Biochemist: The target is a DUF1659 domain-containing protein from Enterococcus: MIQKLGTKLQVQIEQAGEDKQKKVNFQNVIDNPPEADVVKLGEIMAELSQPGSSLDSVIMTVQSRITKEVE

The starting nanobody is: EVQLVESGGGVVQPGRSLRLSCAASGFTISDYGMHWVRQAPGKGLEWIGYISSSGVTFYNPSLKSLVTISRDDSTNTLYLQMNSLRAEDTAIYYCAKEQKPGYFVFKKLASLYWGKGTLVTVSS

Structural biologist: All structures and binding effects here are predicted by a model, and none is an experimental measurement.

Biochemist: Numbering each chain sequentially, what does Ser52His/Lys107Tyr do to the nanobody?

Structural biologist: Predicted binding is much weaker. In the baseline, our best design so far, Ser52 in CDR2 hydrogen-bonds to the target's Asp37, while Lys107 in CDR3 only grazes its Glu47. The candidate cannot be placed reliably on the target. Histidine may be too bulky to replace the small hydroxyl, but the two swaps cannot be judged separately.

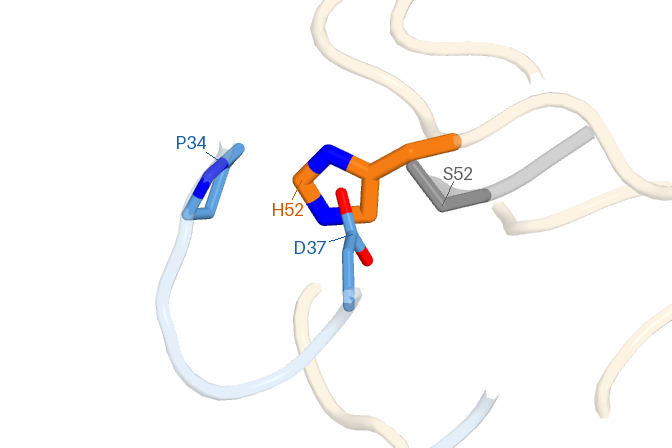
Ser52His, with the old side chain gray, the new one orange, and target residues Pro34 and Asp37 blue. Dashes in these pictures mark polar contacts in a single prediction; the discussion ignores those that don't recur across predictions.

Biochemist: What about Val56Tyr in CDR2?

Structural biologist: It comes out behind in the prediction. Valine rests against Ile30 and Pro34 in a target loop. With tyrosine the binding arrangement is uncertain, so I can only infer that a large ring suits that spot less well than a compact hydrophobic group.

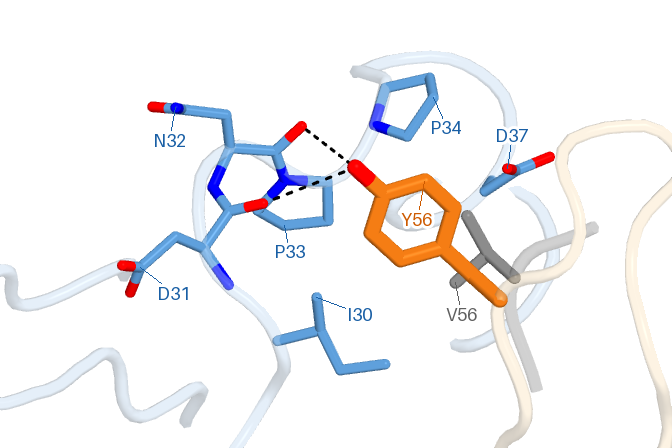
Val56Tyr beside the target's Ile30 through Pro34 and Asp37.

Biochemist: And Phe106Lys in CDR3?

Structural biologist: Predicted binding is about the same, and the baseline stays. The phenyl ring lies against Glu43, Ile44 and Glu47 on a target helix, whereas lysine finds no lasting partner. Those ring contacts therefore appear dispensable in this design.

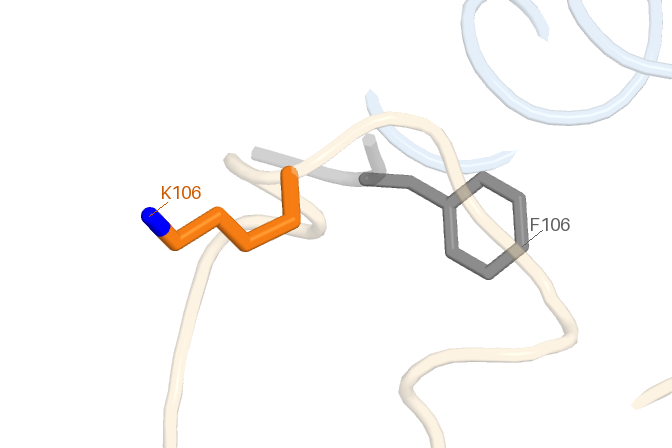
Phe106Lys, with the old binder laid onto the new pose and no target residue near enough to draw.

Biochemist: How does Ser52Arg/Leu109Tyr fare?

Structural biologist: It is expected to hurt considerably. The baseline has Ser52 bonded to the target's Asp37, and the backbone of Leu109 in CDR3 hydrogen-bonded to its Glu47. Arginine could in principle pair with aspartate, but no dependable complex emerges to show what either new side chain does.

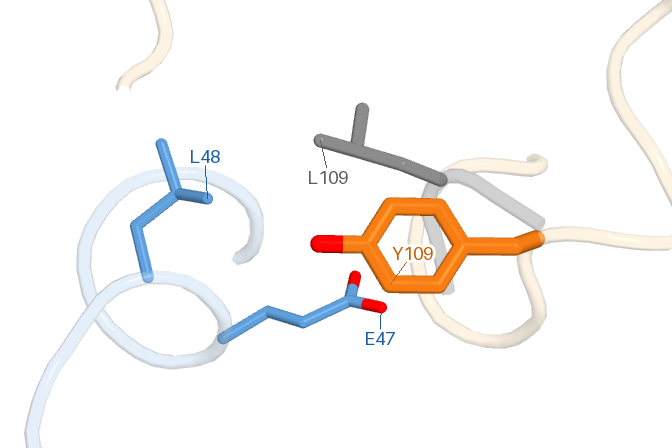
Leu109Tyr near target residues Glu47 and Leu48.

Biochemist: What happens with Ser54Leu/Leu109Trp?

Structural biologist: The predicted effect is positive, and this becomes the baseline. In CDR2, position 54 trades a hydrogen bond to the target's Asp37 for packing against its Pro34. Position 109 gives up its backbone bond to target Glu47 and lays tryptophan against target Leu48. The binder's Tyr50 also picks up the target's Leu41. Covering more nonpolar surface plausibly helps, though neither swap can take the credit alone.

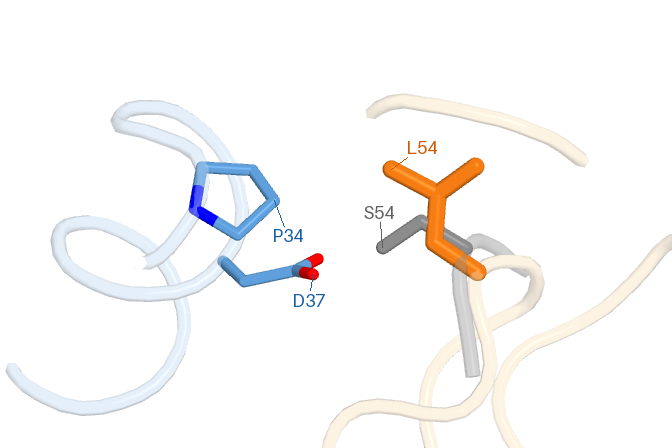
Ser54Leu alongside the target's Pro34 and Asp37.

Biochemist: From there, what does Leu54Ser/Lys108Gly do?

Structural biologist: It comes out ahead in the prediction, and both swaps carry forward. The restored Ser54 only brushes the target's Pro34 and Asp37. In CDR3, Lys108 scarcely reaches target Glu47, but Gly108 hydrogen-bonds to it through the backbone, perhaps because glycine lets the loop bend more freely. Leucine at 54 is evidently not required.

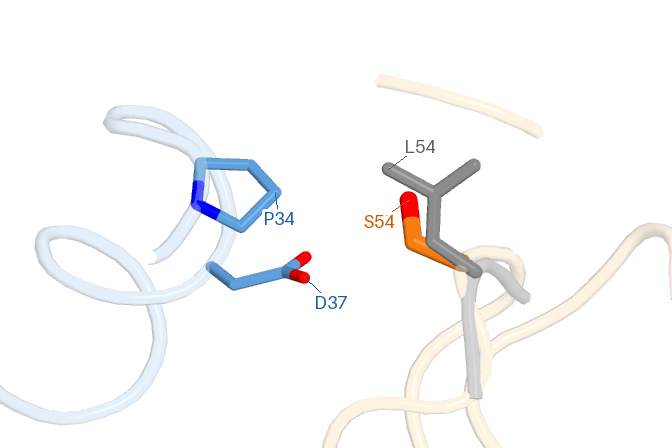
Leu54Ser with target residues Pro34 and Asp37.

Biochemist: How about Tyr50Phe/Glu98Asp?

Structural biologist: The predicted effect is neutral, so neither swap is kept. In CDR2, Phe50 still packs against the target's Lys40 and Ile44, but lacks tyrosine's contact with its Leu41 and hydrogen bond to its Asp37 backbone. In CDR3, the shorter Asp98 keeps the salt bridge to target Lys40 while losing the packing there. The binder's His35 gains contact with target Ile44. The lost contacts may be minor, or offset by that gain.

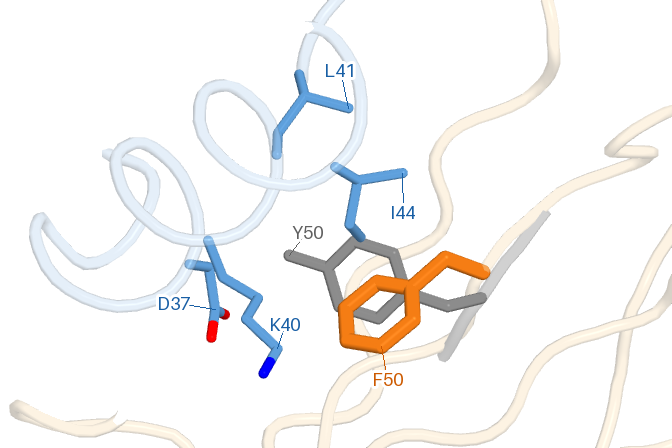
Tyr50Phe among the target's Asp37, Lys40, Leu41 and Ile44.

Biochemist: What is the result for Ser52Arg/Phe58Trp, both in CDR2?

Structural biologist: This candidate falls far behind in the prediction. Arg52 replaces serine's hydrogen bond to target Asp37 with a salt bridge. Phe58 sits against the target's Leu9, Val29, Asp37 and Leu41; tryptophan drops Asp37 from that set and adds Ile30 and Pro33. Meanwhile, the binder's Tyr50, Val56 and Pro61 lose the target's Leu41, Pro34 and Val24, respectively. The larger side chains may make their own contacts at the cost of the surrounding fit.

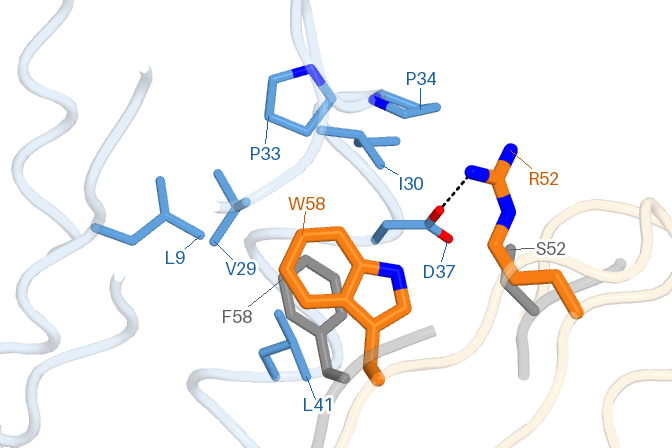
Ser52Arg/Phe58Trp with target residues including Leu9, Val29, Asp37 and Leu41.

Biochemist: And Tyr50Val/Phe58Glu?

Structural biologist: The predicted effect is strongly negative, with no trustworthy placement of the binder. The swaps remove two rings, one lying along the target's Lys40, Leu41 and Ile44, the other against its Leu9, Val29 and Leu41. Burying glutamate's charge in that second, oily patch is a likely cost, although valine may contribute.

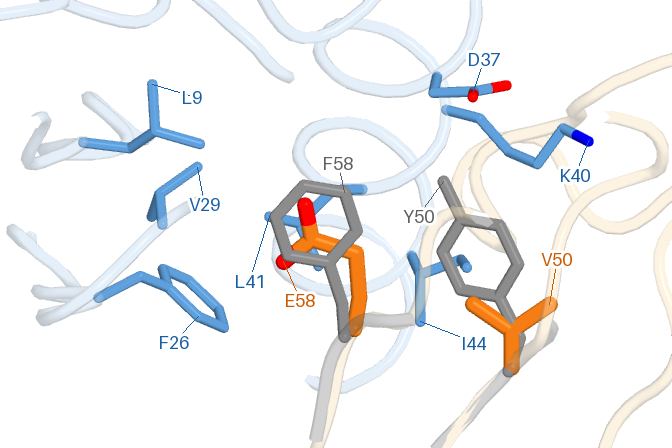
Tyr50Val/Phe58Glu laid onto the earlier design's pose, near the target's Leu9, Val29, Leu41 and Ile44.

Biochemist: What does Phe58Glu/Trp109Tyr give?

Structural biologist: Predicted binding is again far weaker. Phe58 and Trp109 both cover hydrophobic target surface, around Leu41 and Leu48 respectively, and their replacements cannot be positioned with confidence. Glutamate at 58 is shared with the previous candidate, which adds to the suspicion without isolating it.

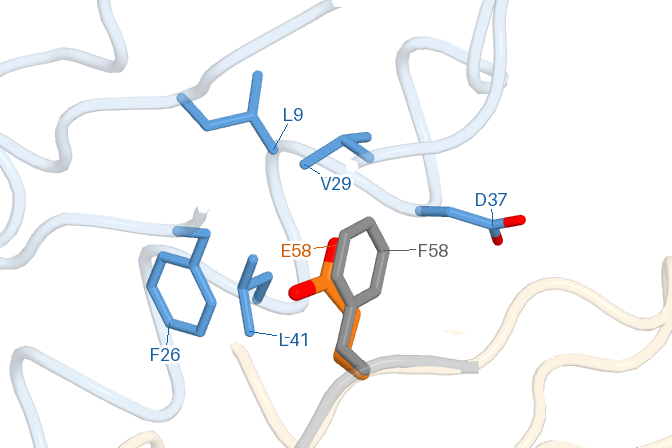
Phe58Glu superimposed on the earlier design's pose, with target Leu9, Phe26, Val29, Asp37 and Leu41.

Biochemist: What about Tyr50Asp by itself?

Structural biologist: It is expected to help, and it joins the baseline. Tyrosine hydrogen-bonds to the target's Asp37 backbone and packs against its Lys40, Leu41 and Ile44, while aspartate only skims Lys40 and Ile44. The binder's Val56 gains contact with target Asp37. These contacts do not readily explain the result. A negative charge near the target's Lys40 might be favorable, but Asp50 forms no salt bridge in this model.

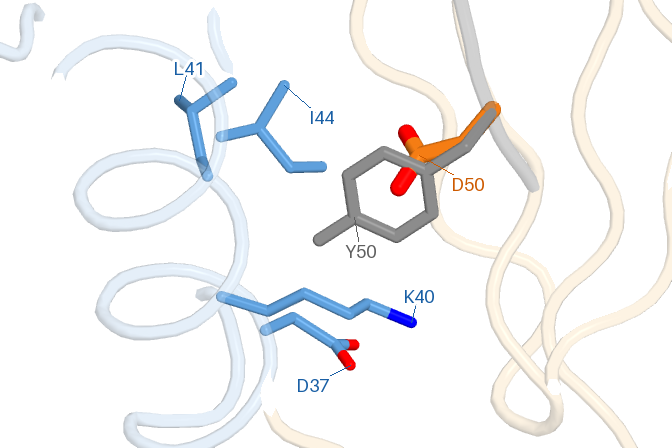
Tyr50Asp facing target residues Asp37, Lys40, Leu41 and Ile44.

Biochemist: How does Phe106Tyr/Trp109Tyr compare?

Structural biologist: It comes out well behind in the prediction. Tyr106 keeps the ring's contacts with the target's Ile44 and Glu47, adds its Glu43, and hydrogen-bonds to Glu47. Tyr109 loses target Leu48 and makes a backbone bond to Glu47 instead. Elsewhere in the binder, Asp50 forms a salt bridge with target Lys40, Tyr103 reaches target Ala36, and Pro61 leaves target Val24. My inference is that the added polar bonds cannot repay the lost hydrophobic packing.

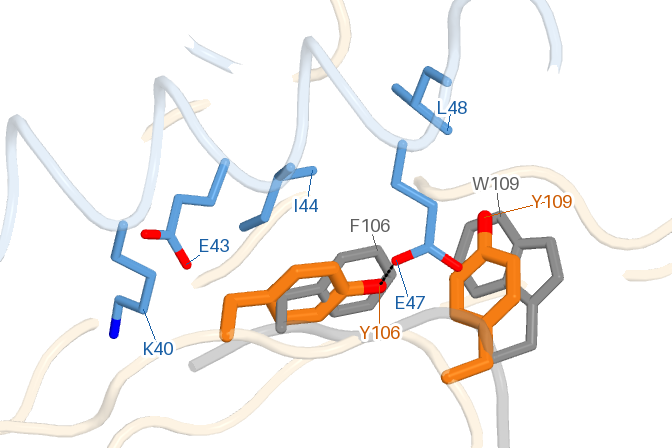
Phe106Tyr/Trp109Tyr along the target's Lys40, Glu43, Ile44, Glu47 and Leu48.

Biochemist: And His35Met/Ser54Tyr?

Structural biologist: Predicted binding is weaker. Position 35 in CDR1 hardly meets target Ile44 with either side chain, while Tyr54 turns serine's glancing contact with target Pro34 into real packing. In the binder's framework, Trp47 gains target Phe26 and Pro61 loses target Val24. These mixed changes point to no clear cause.

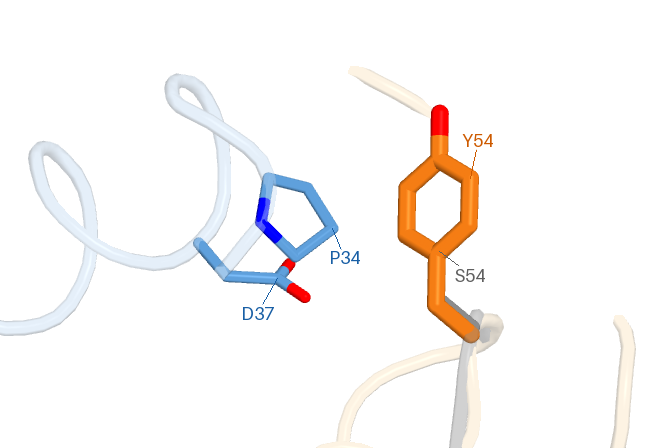
Ser54Tyr next to the target's Pro34 and Asp37.

Biochemist: What comes of Val56Ile/Phe58Leu?

Structural biologist: It is expected to hurt a great deal. In the baseline, Val56 fits against the target's Ile30, Pro34 and Asp37, and Phe58 covers the neighboring hydrophobic patch. The candidate yields no reliable bound structure. Since both replacements are still nonpolar, shape probably matters at one or both positions.

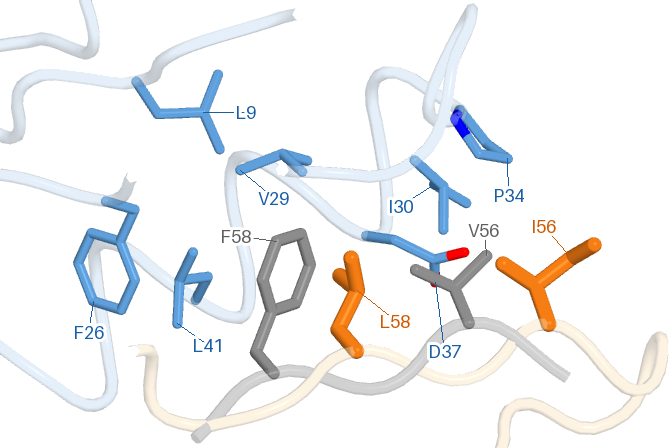
Val56Ile/Phe58Leu with target residues including Leu9, Val29, Ile30, Pro34 and Leu41.

Biochemist: What does Gly33Leu/Ser52Asn do?

Structural biologist: The predicted effect is large and negative. Gly33 in CDR1 lies at the edge of target Lys40, and Ser52 supplies the hydrogen bond to target Asp37. Both swaps add bulk, so crowding is plausible, but the modelled complex is too uncertain to show it.

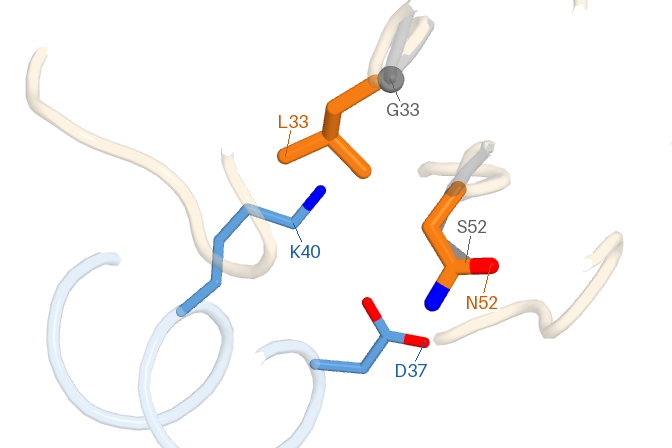
Gly33Leu/Ser52Asn laid onto the earlier design's pose, beside target Asp37 and Lys40.

Biochemist: And Trp109Ser alone?

Structural biologist: Predicted binding is much weaker. Tryptophan covers the target's Leu48, whereas serine holds no stable contact. The binder's Trp47 also loses target Leu41, its Phe106 loses target Ile44, and its Gly108 loses the bond to target Glu47. New backbone bonds from the binder's Phe106 and Lys107 to Glu47, and a salt bridge from its Asp50 to target Lys40, do not compensate. This single swap shows that the model depends on Trp109, perhaps because the broad ring also steadies the loop.

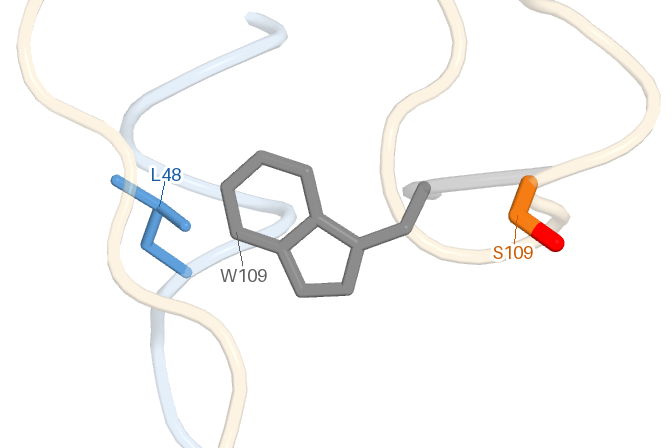
Trp109Ser opposite the target's Leu48.

Biochemist: Which design is best overall?

Structural biologist: The one carrying Tyr50Asp/Lys108Gly/Leu109Trp. It comes out far ahead of the start in the prediction, with a confidently modelled interface. Its sequence is: EVQLVESGGGVVQPGRSLRLSCAASGFTISDYGMHWVRQAPGKGLEWIGDISSSGVTFYNPSLKSLVTISRDDSTNTLYLQMNSLRAEDTAIYYCAKEQKPGYFVFKGWASLYWGKGTLVTVSS

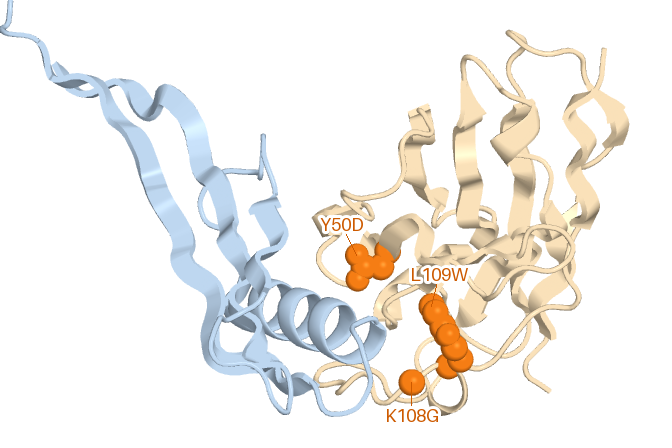
The whole final complex, with the target pale blue, the binder pale orange, and side chains that differ from the start as orange spheres.

Biochemist: So what does this target want from a binder?

Structural biologist: The predictions favor well-fitted hydrophobic packing. That means tryptophan at 109 against the target's Leu48, phenylalanine at 58 against its Leu9, Val29 and Leu41, and a compact valine at 56 against its Ile30 and Pro34. The framework contributes too, though it is never varied: Trp47 covers the target's helical Leu41, Ile44, Met45 and Leu48, and Pro61 meets its strand residues Val24 and Phe26.

Around that core, the favored design has a small serine at 52 bonding to target Asp37, an acid at 98 pairing with target Lys40, and glycine at 108 offering its backbone to target Glu47. Aspartate is preferred over tyrosine at 50, and 106 tolerates lysine, at least in the starting design.

The predictions argue against serine at 109 and tyrosine at 56. They also discourage larger residues at 52, tyrosine at 109, and glutamate, leucine or tryptophan at 58, although that evidence comes from paired swaps. Extra hydrogen bonds and salt bridges are not expected to make up for disturbing the hydrophobic core of the interface.